# Nanobody substitutions against proteasome assembly chaperone 3

A polar glutamine sits between isoleucines on a helix of proteasome assembly chaperone 3 from Nitrososphaeria, marking a largely helical site for a 119-residue nanobody. All structures and binding effects described here come from computation, not experiment.

Target sequence: MLIEKEFTVASRSFRLRLLKYANGCVLSLSEGSEDRLAGLHLTLKQEKNLTSTTIIPDRYGEVLLEILGQILANHISGILITTLYLRSTLSSEEVSQILNNLNSILSGPTKS

Starting nanobody: QVQLVESGGGLVQAGGSLRLSCAASGYTDSILYVGWYRQAPGKERELVAGILYGGGGKYYADSVKGRFTISRDNAKNTVYLQMNSLKPEDTAVYYCAALVQGGGFKMYWGQGTQVTVSS

Predicted starting complex, target first:
């Protein structure tokens, strides 16, 4: 199941895509009109156990990559893949709004 | 509601050390991340170091790697920034900020503490 959300914070546009699987998900965050991959992070959530690692670091979204994985693990178990592409560093307001938009697609019509 | 109070700033000579503290109070159980930011006059606020509560990950800006260390004391709800080998360019107001998940995600900011490094 694929859930998409586009939104703008100030003058920057973002797209979230969440592809759900029976045993996990793939979340992507991409800035601008073109979908791109840059940072890549893996989170493994099995019951009580949480393990994560950054596979491809991203100089603009290093902290956000890990935060996205932790938020996903609160809603989805299994293999959680996160990737992102950002054009520049994020302000605190931009981080907050990105996370609020993610939360809306995780908590939308179904509660986990 | 999270309140953050910074302390530990001051005047120090180049090469010296300071330890900043960020004491959190209020609804602290939902803190996901605390970061230290700094702002020099006429410049934009920049992230200096950050710590994630859930995974233990730490981030440092390139300009402070090897000199600054972020740490957390859960019992005291306090995040520290140990600043060693200080340089005049580290002079700034230092702020802590906490990312909190309540009804939504929000960043809370402290009042700031001045760090001045003299040559």
């Amino acid at each position: 199941m694929l859930i998409e959300k586009e939104f703008t914070v100030a003058s920057r546009s973002f797209r979230l895509r969440l592809l759900k699987y029976a045993n996990g998900c793939v979340l992507s965050l991409s800035e601008g009109s073109e979908d791109r991959l840059a940072g890549l992070h893996l989170t493994l959530k099995q019951e009580k156990n949480l393990t994560s690692t950054t596979i491809i670091p991203d100089r603009y979204g290093e902290v956000l990559l890990e935060i996205l994985g932790q938020i996903l693990a609160n809603h989805i178990s299994g293999i959680l893949i996160t990737t992102l592409y950002l054009r520049s560093t994020l302000s605190s307001e931009e981080v907050s709004q990105i996370l609020n938009n993610l939360n809306s697609i995780l908590s939308g019509p179904t509660k986990s | 509601q999270v309140q953050l109070v910074e302390s530990g700033g001051g005047l120090v000579q180049a090469g010296g050390s300071l330890r900043l503290s960020c004491a959190a109070s209020g609804y602290t159980d939902s803190i996901l991340y605390v970061g230290w930011y700094r702002q020099a006059p006429g410049k934009e606020r920049e992230l200096v170091a950050g710590i994630l509560y859930g995974g233990g990950g730490k981030y440092y800006a390139d300009s402070v790697k090897g000199r600054f260390t972020i740490s957390r004391d859960n019992a005291k709800n306090t995040v520290y920034l140990q600043m060693n080998s200080l340089k005049p360019e580290d002079t700034a107001v230092y702020y802590c900020a906490a990312l909190v998940q309540g009804g939504g995600f929000k960043m809370y900011w402290g009042q700031g503490t001045q760090v001045t490094v003299s040559s």

Numbering runs sequentially along each chain, without an antibody scheme. The glutamine is target Q70, and the starting nanobody is the current lead until a design improves on it.

## L52K

Binder L52, in CDR2, rests against target E66 and I67. With lysine, predicted affinity falls sharply. No reliable pose emerges; burying a charge against I67 probably costs more than pairing with E66 could return.

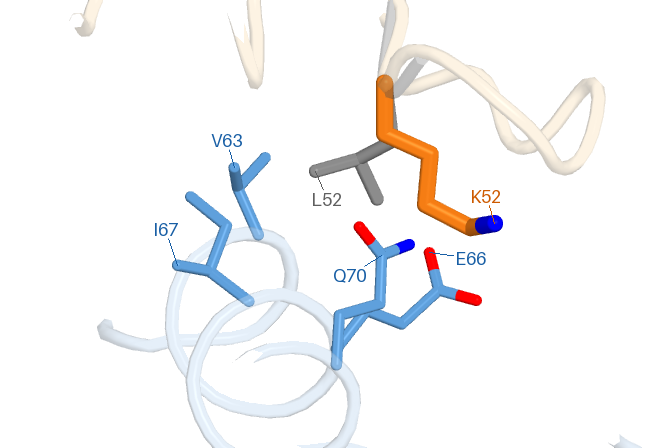
L52K is overlaid on the earlier pose by target V63, E66, I67 and Q70, with the old side chain gray, the new orange and the target blue. Only one of the repeated predictions is pictured each time, with dashes for its possible hydrogen bonds; only those that persist from model to model count as bonds in the text.

## G54S + K106S

Binder G54 (CDR2) grazes target Q70, and binder K106 (CDR3) grazes target S96. The design is a poorer predicted binder. Its placement is uncertain, and such light contacts do not explain the loss.

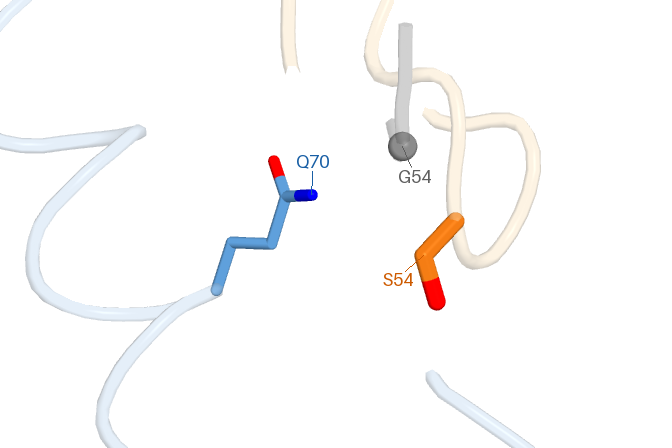
G54S is shown beside target Q70.

## G104R + F105I

In CDR3, binder G104 skims target N100, while binder F105 packs against target I71, L99, N100 and N103 and hydrogen-bonds to N100 through backbone. This pair is predicted to bind worse. There is no dependable pose; losing the ring is a plausible cause, but arginine may contribute.

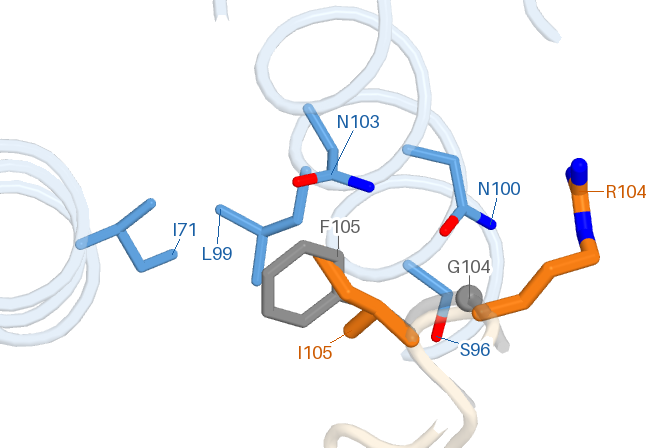
G104R + F105I is overlaid on the earlier pose near target I71, L99, N100 and N103.

## Q101H + F105L

Binder Q101 (CDR3) only brushes target N103, next to the patch that binder F105 covers. Predicted affinity falls. The complex is unresolved, and although leucine may fill the patch less well, its effect cannot be separated from histidine's.

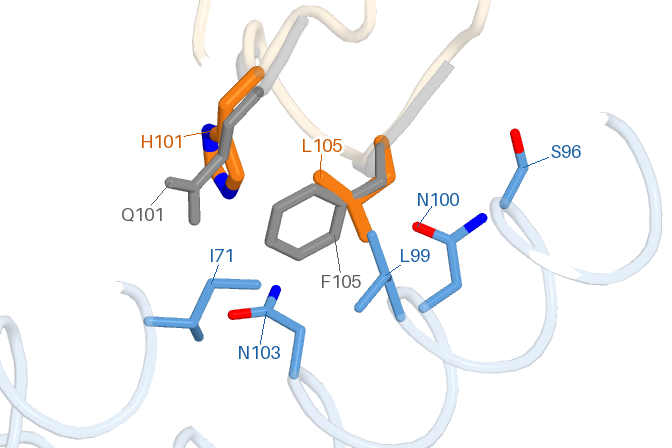
Q101H + F105L is overlaid on the earlier pose near target I71, L99, N100 and N103.

## Y33K + G104K

Binder Y33 (CDR1) lies on target V63 and I67, and binder G104 is just within reach of target N100. The result is a poorer predicted binder. It has no settled pose. Lysine seems ill suited to the nonpolar surface under Y33, though either substitution could be responsible.

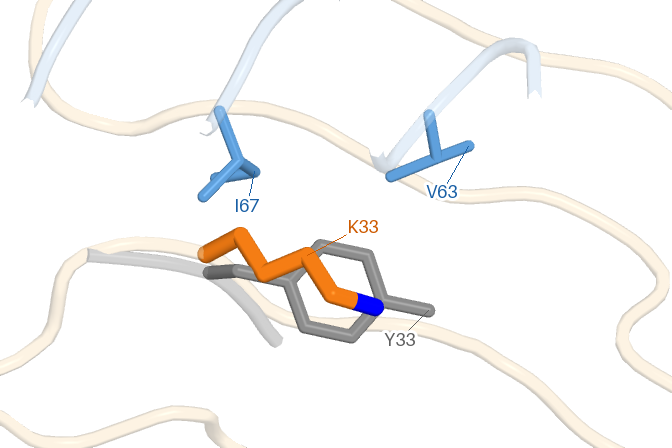
Y33K is shown with target V63 and I67.

## L32R

Binder L32, in CDR1, makes marginal contact with target Q70. The arginine design is predicted to bind worse. Its position on the target is unclear; a flexible, charged chain may fit poorly near target I71.

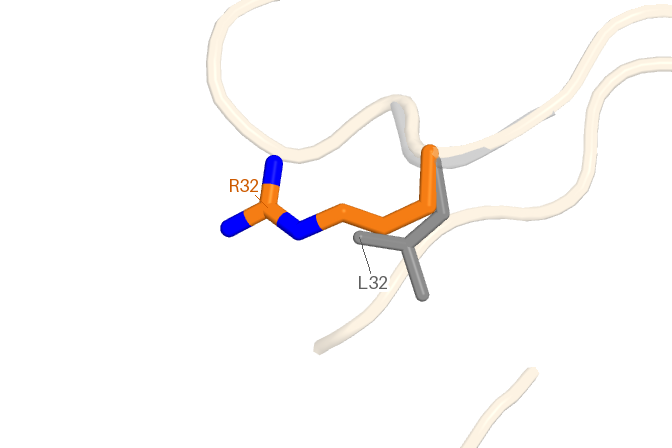
L32R is overlaid on the earlier pose, with no target residue close enough to draw.

## L32W

Tryptophan replaces the same binder leucine at the edge of target Q70. Predicted affinity rises, and this design becomes the current lead. W32 packs against both Q70 and I71, so its broad ring probably covers helix surface that leucine leaves open.

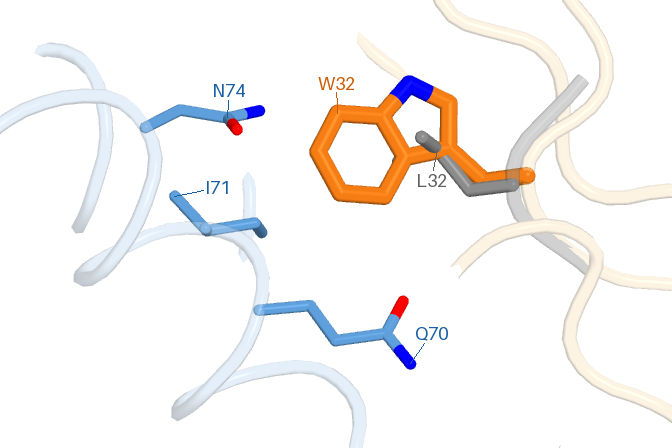
L32W is shown with target Q70, I71 and N74.

## F105I

In the current lead, binder F105 contacts target I71 and L99 and keeps its backbone hydrogen bond to N100. Isoleucine alone makes a much poorer predicted binder. No credible pose remains, suggesting that a shorter, branched side chain cannot bridge the two target helices as the ring does.

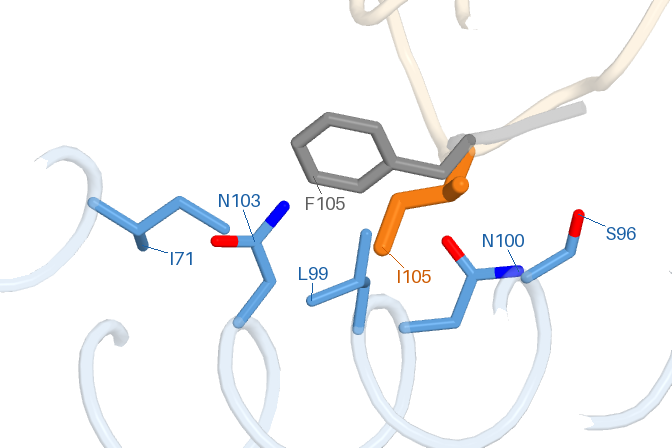
F105I is overlaid on the earlier pose by target I71, L99, N100 and N103.

## F105L

Leucine now replaces the binder ring lying on target I71 and L99. Predicted affinity drops steeply. The pose is again uncertain. Both aliphatic replacements are hydrophobic, so the ring's size and flat shape probably matter.

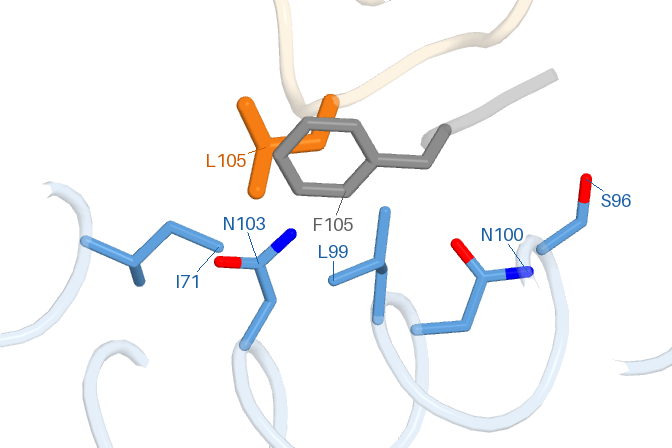
F105L is shown with target I71, L99, N100 and N103.

## Q101L + F105I

Binder Q101 lightly meets target N103, while binder F105 spans target I71 and L99. The combination is predicted to bind far worse. It yields no trustworthy pose. F105I alone does much the same, and leucine at 101 offers no evident rescue.

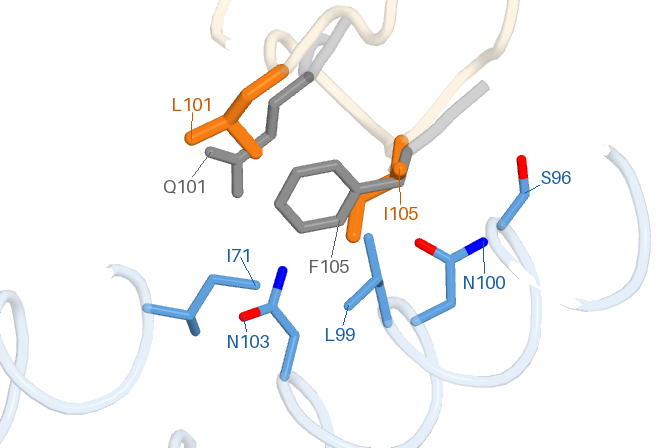
Q101L + F105I is overlaid on the earlier pose near target I71, L99, N100 and N103.

## G104D

Binder G104 has only a glancing contact with target N100. With aspartate, the design is a far poorer predicted binder. No pose is well defined, and the old contact explains little; a short carboxylate held near the backbone might disturb the loop carrying F105.

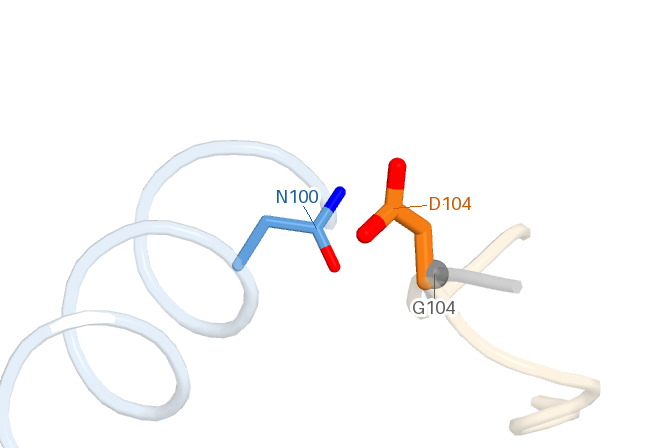
G104D is shown beside target N100.

## G55T + M107F

Binder G55 (CDR2) skims target Q70, and binder M107 (CDR3) rests on target S92. Together the substitutions give a better predicted binder, the new current lead. T55 hydrogen-bonds to target E66 and packs against Q70, while F107 reaches target V95 as well as S92. Binder W109 loses a hydrogen bond to S92. The added contacts apparently outweigh that loss, but neither substitution can be credited alone.

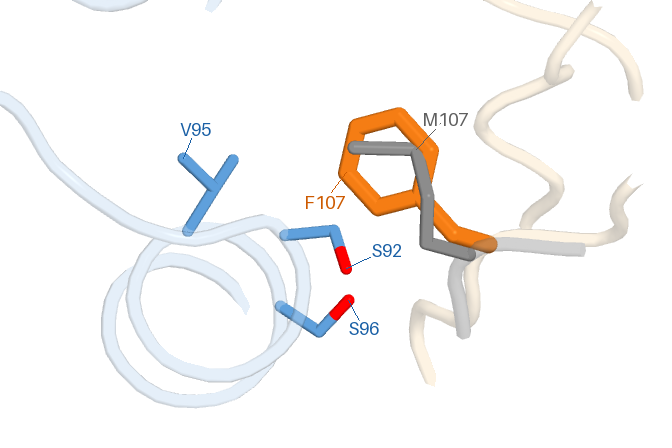
M107F is shown with target S92, V95 and S96.

## W32Y + G54L

Binder W32 lies against target Q70 and I71, and the backbone of binder G54 now hydrogen-bonds to Q70. Predicted affinity rises, so the current lead takes on both substitutions.

Y32 keeps the I71 contact and adds hydrogen bonds to target N74 and, through backbone, Q70. L54 retains its backbone bond while packing against Q70 and target L50, on a strand. Elsewhere, binder T55 gains a backbone hydrogen bond to Q70, and binder F105 contacts target N103. Tyrosine's polar tip and leucine's nonpolar reach may both help; their shares are unknown.

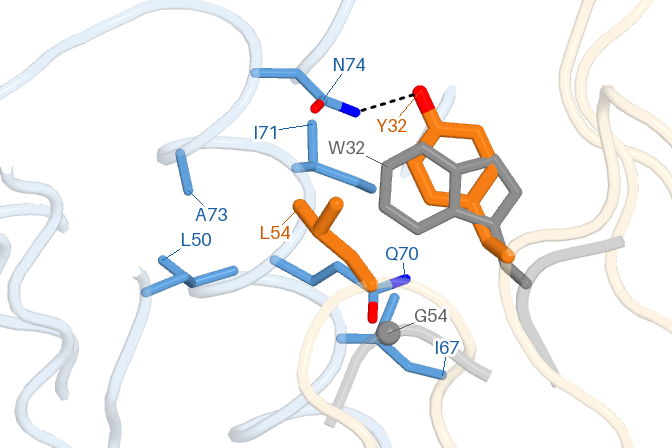
W32Y + G54L is shown with target L50, Q70, I71 and N74.

## F107P

Binder F107 covers target S92 and V95. The proline design is predicted to bind much worse. It cannot be placed reliably, perhaps because proline both removes the aromatic surface and constrains the CDR3 backbone.

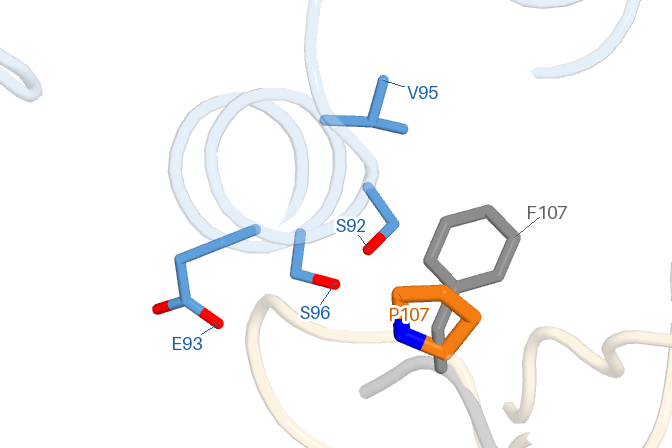
F107P is overlaid on the earlier pose by target S92, E93, V95 and S96.

## L52F

Binder L52 now touches target E66, I67 and Q70. Phenylalanine makes a better predicted binder, which becomes the current lead. F52 keeps those contacts and extends to target V63, while binder T55 regains its hydrogen bond to E66. Together with the lysine result, this suggests a position suited to nonpolar bulk despite the nearby acid.

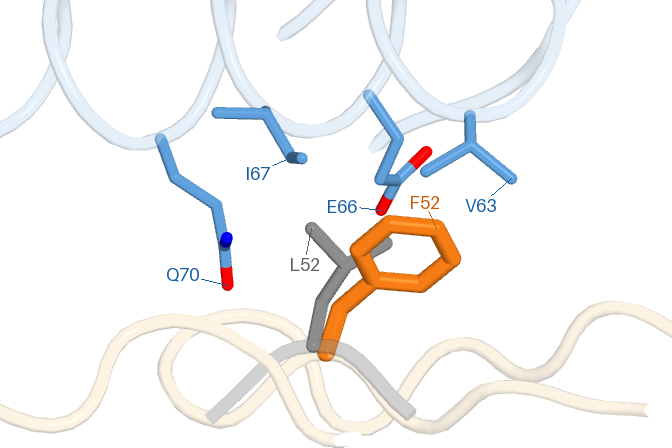
L52F is shown with target V63, E66, I67 and Q70.

## G104E

Binder G104 still sits at the fringe of target N100. Predicted affinity is essentially unchanged, and the current lead keeps glycine. E104 packs against N100 without evident benefit. Negative charge alone therefore seems not to explain the aspartate result; the longer side chain or the intervening substitutions may account for the difference.

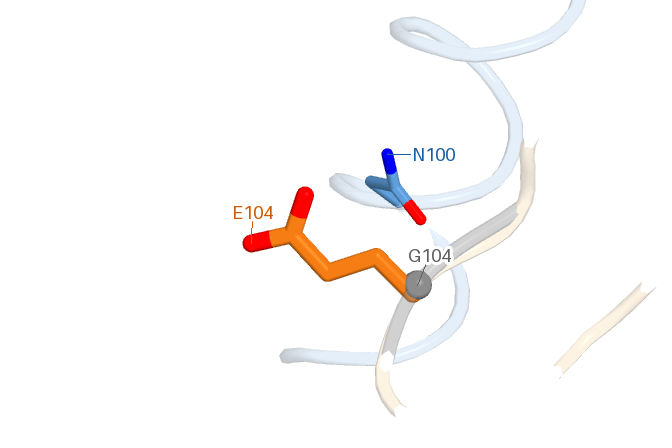
G104E is shown beside target N100.

## The resulting nanobody

The best design carries L32Y + L52F + G54L + G55T + M107F. It is predicted to bind far better than the start, with a confidently modelled interface.

Final sequence: QVQLVESGGGLVQAGGSLRLSCAASGYTDSIYYVGWYRQAPGKERELVAGIFYLTGGKYYADSVKGRFTISRDNAKNTVYLQMNSLKPEDTAVYYCAALVQGGGFKFYWGQGTQVTVSS

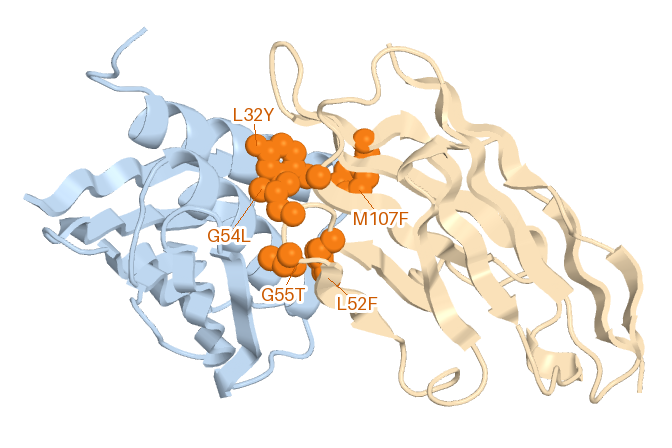
The final complex is shown with the target pale blue, the binder pale orange and the side chains that differ from the start as orange spheres.

## What this target wants

The predictions favor aromatic side chains over the target's nonpolar helix surfaces. Binder F105 spans target I71 and L99, and every design replacing it loses predicted affinity. Binder F52 and Y33 cover target V63 and I67, supported by binder L47, Y59 and L99. Binder F107 and W109 sit at target S92, with F107 extending to V95.

Around target Q70, the models favor packing combined with hydrogen bonds. Binder Y32, Y53, L54 and T55 all make backbone hydrogen bonds with it. An aromatic at binder 32 covers target I71, with tyrosine also reaching N74. Leucine at 54 and threonine at 55 meet target L50, and the threonine bonds to E66, though each enters only as part of a pair.

The predictions argue against arginine at binder 32, lysine at 52, aspartate at 104, isoleucine or leucine at 105, and proline at 107. Lysine at 33 and basic residues at 104 are also doubtful, but that evidence comes only from paired substitutions.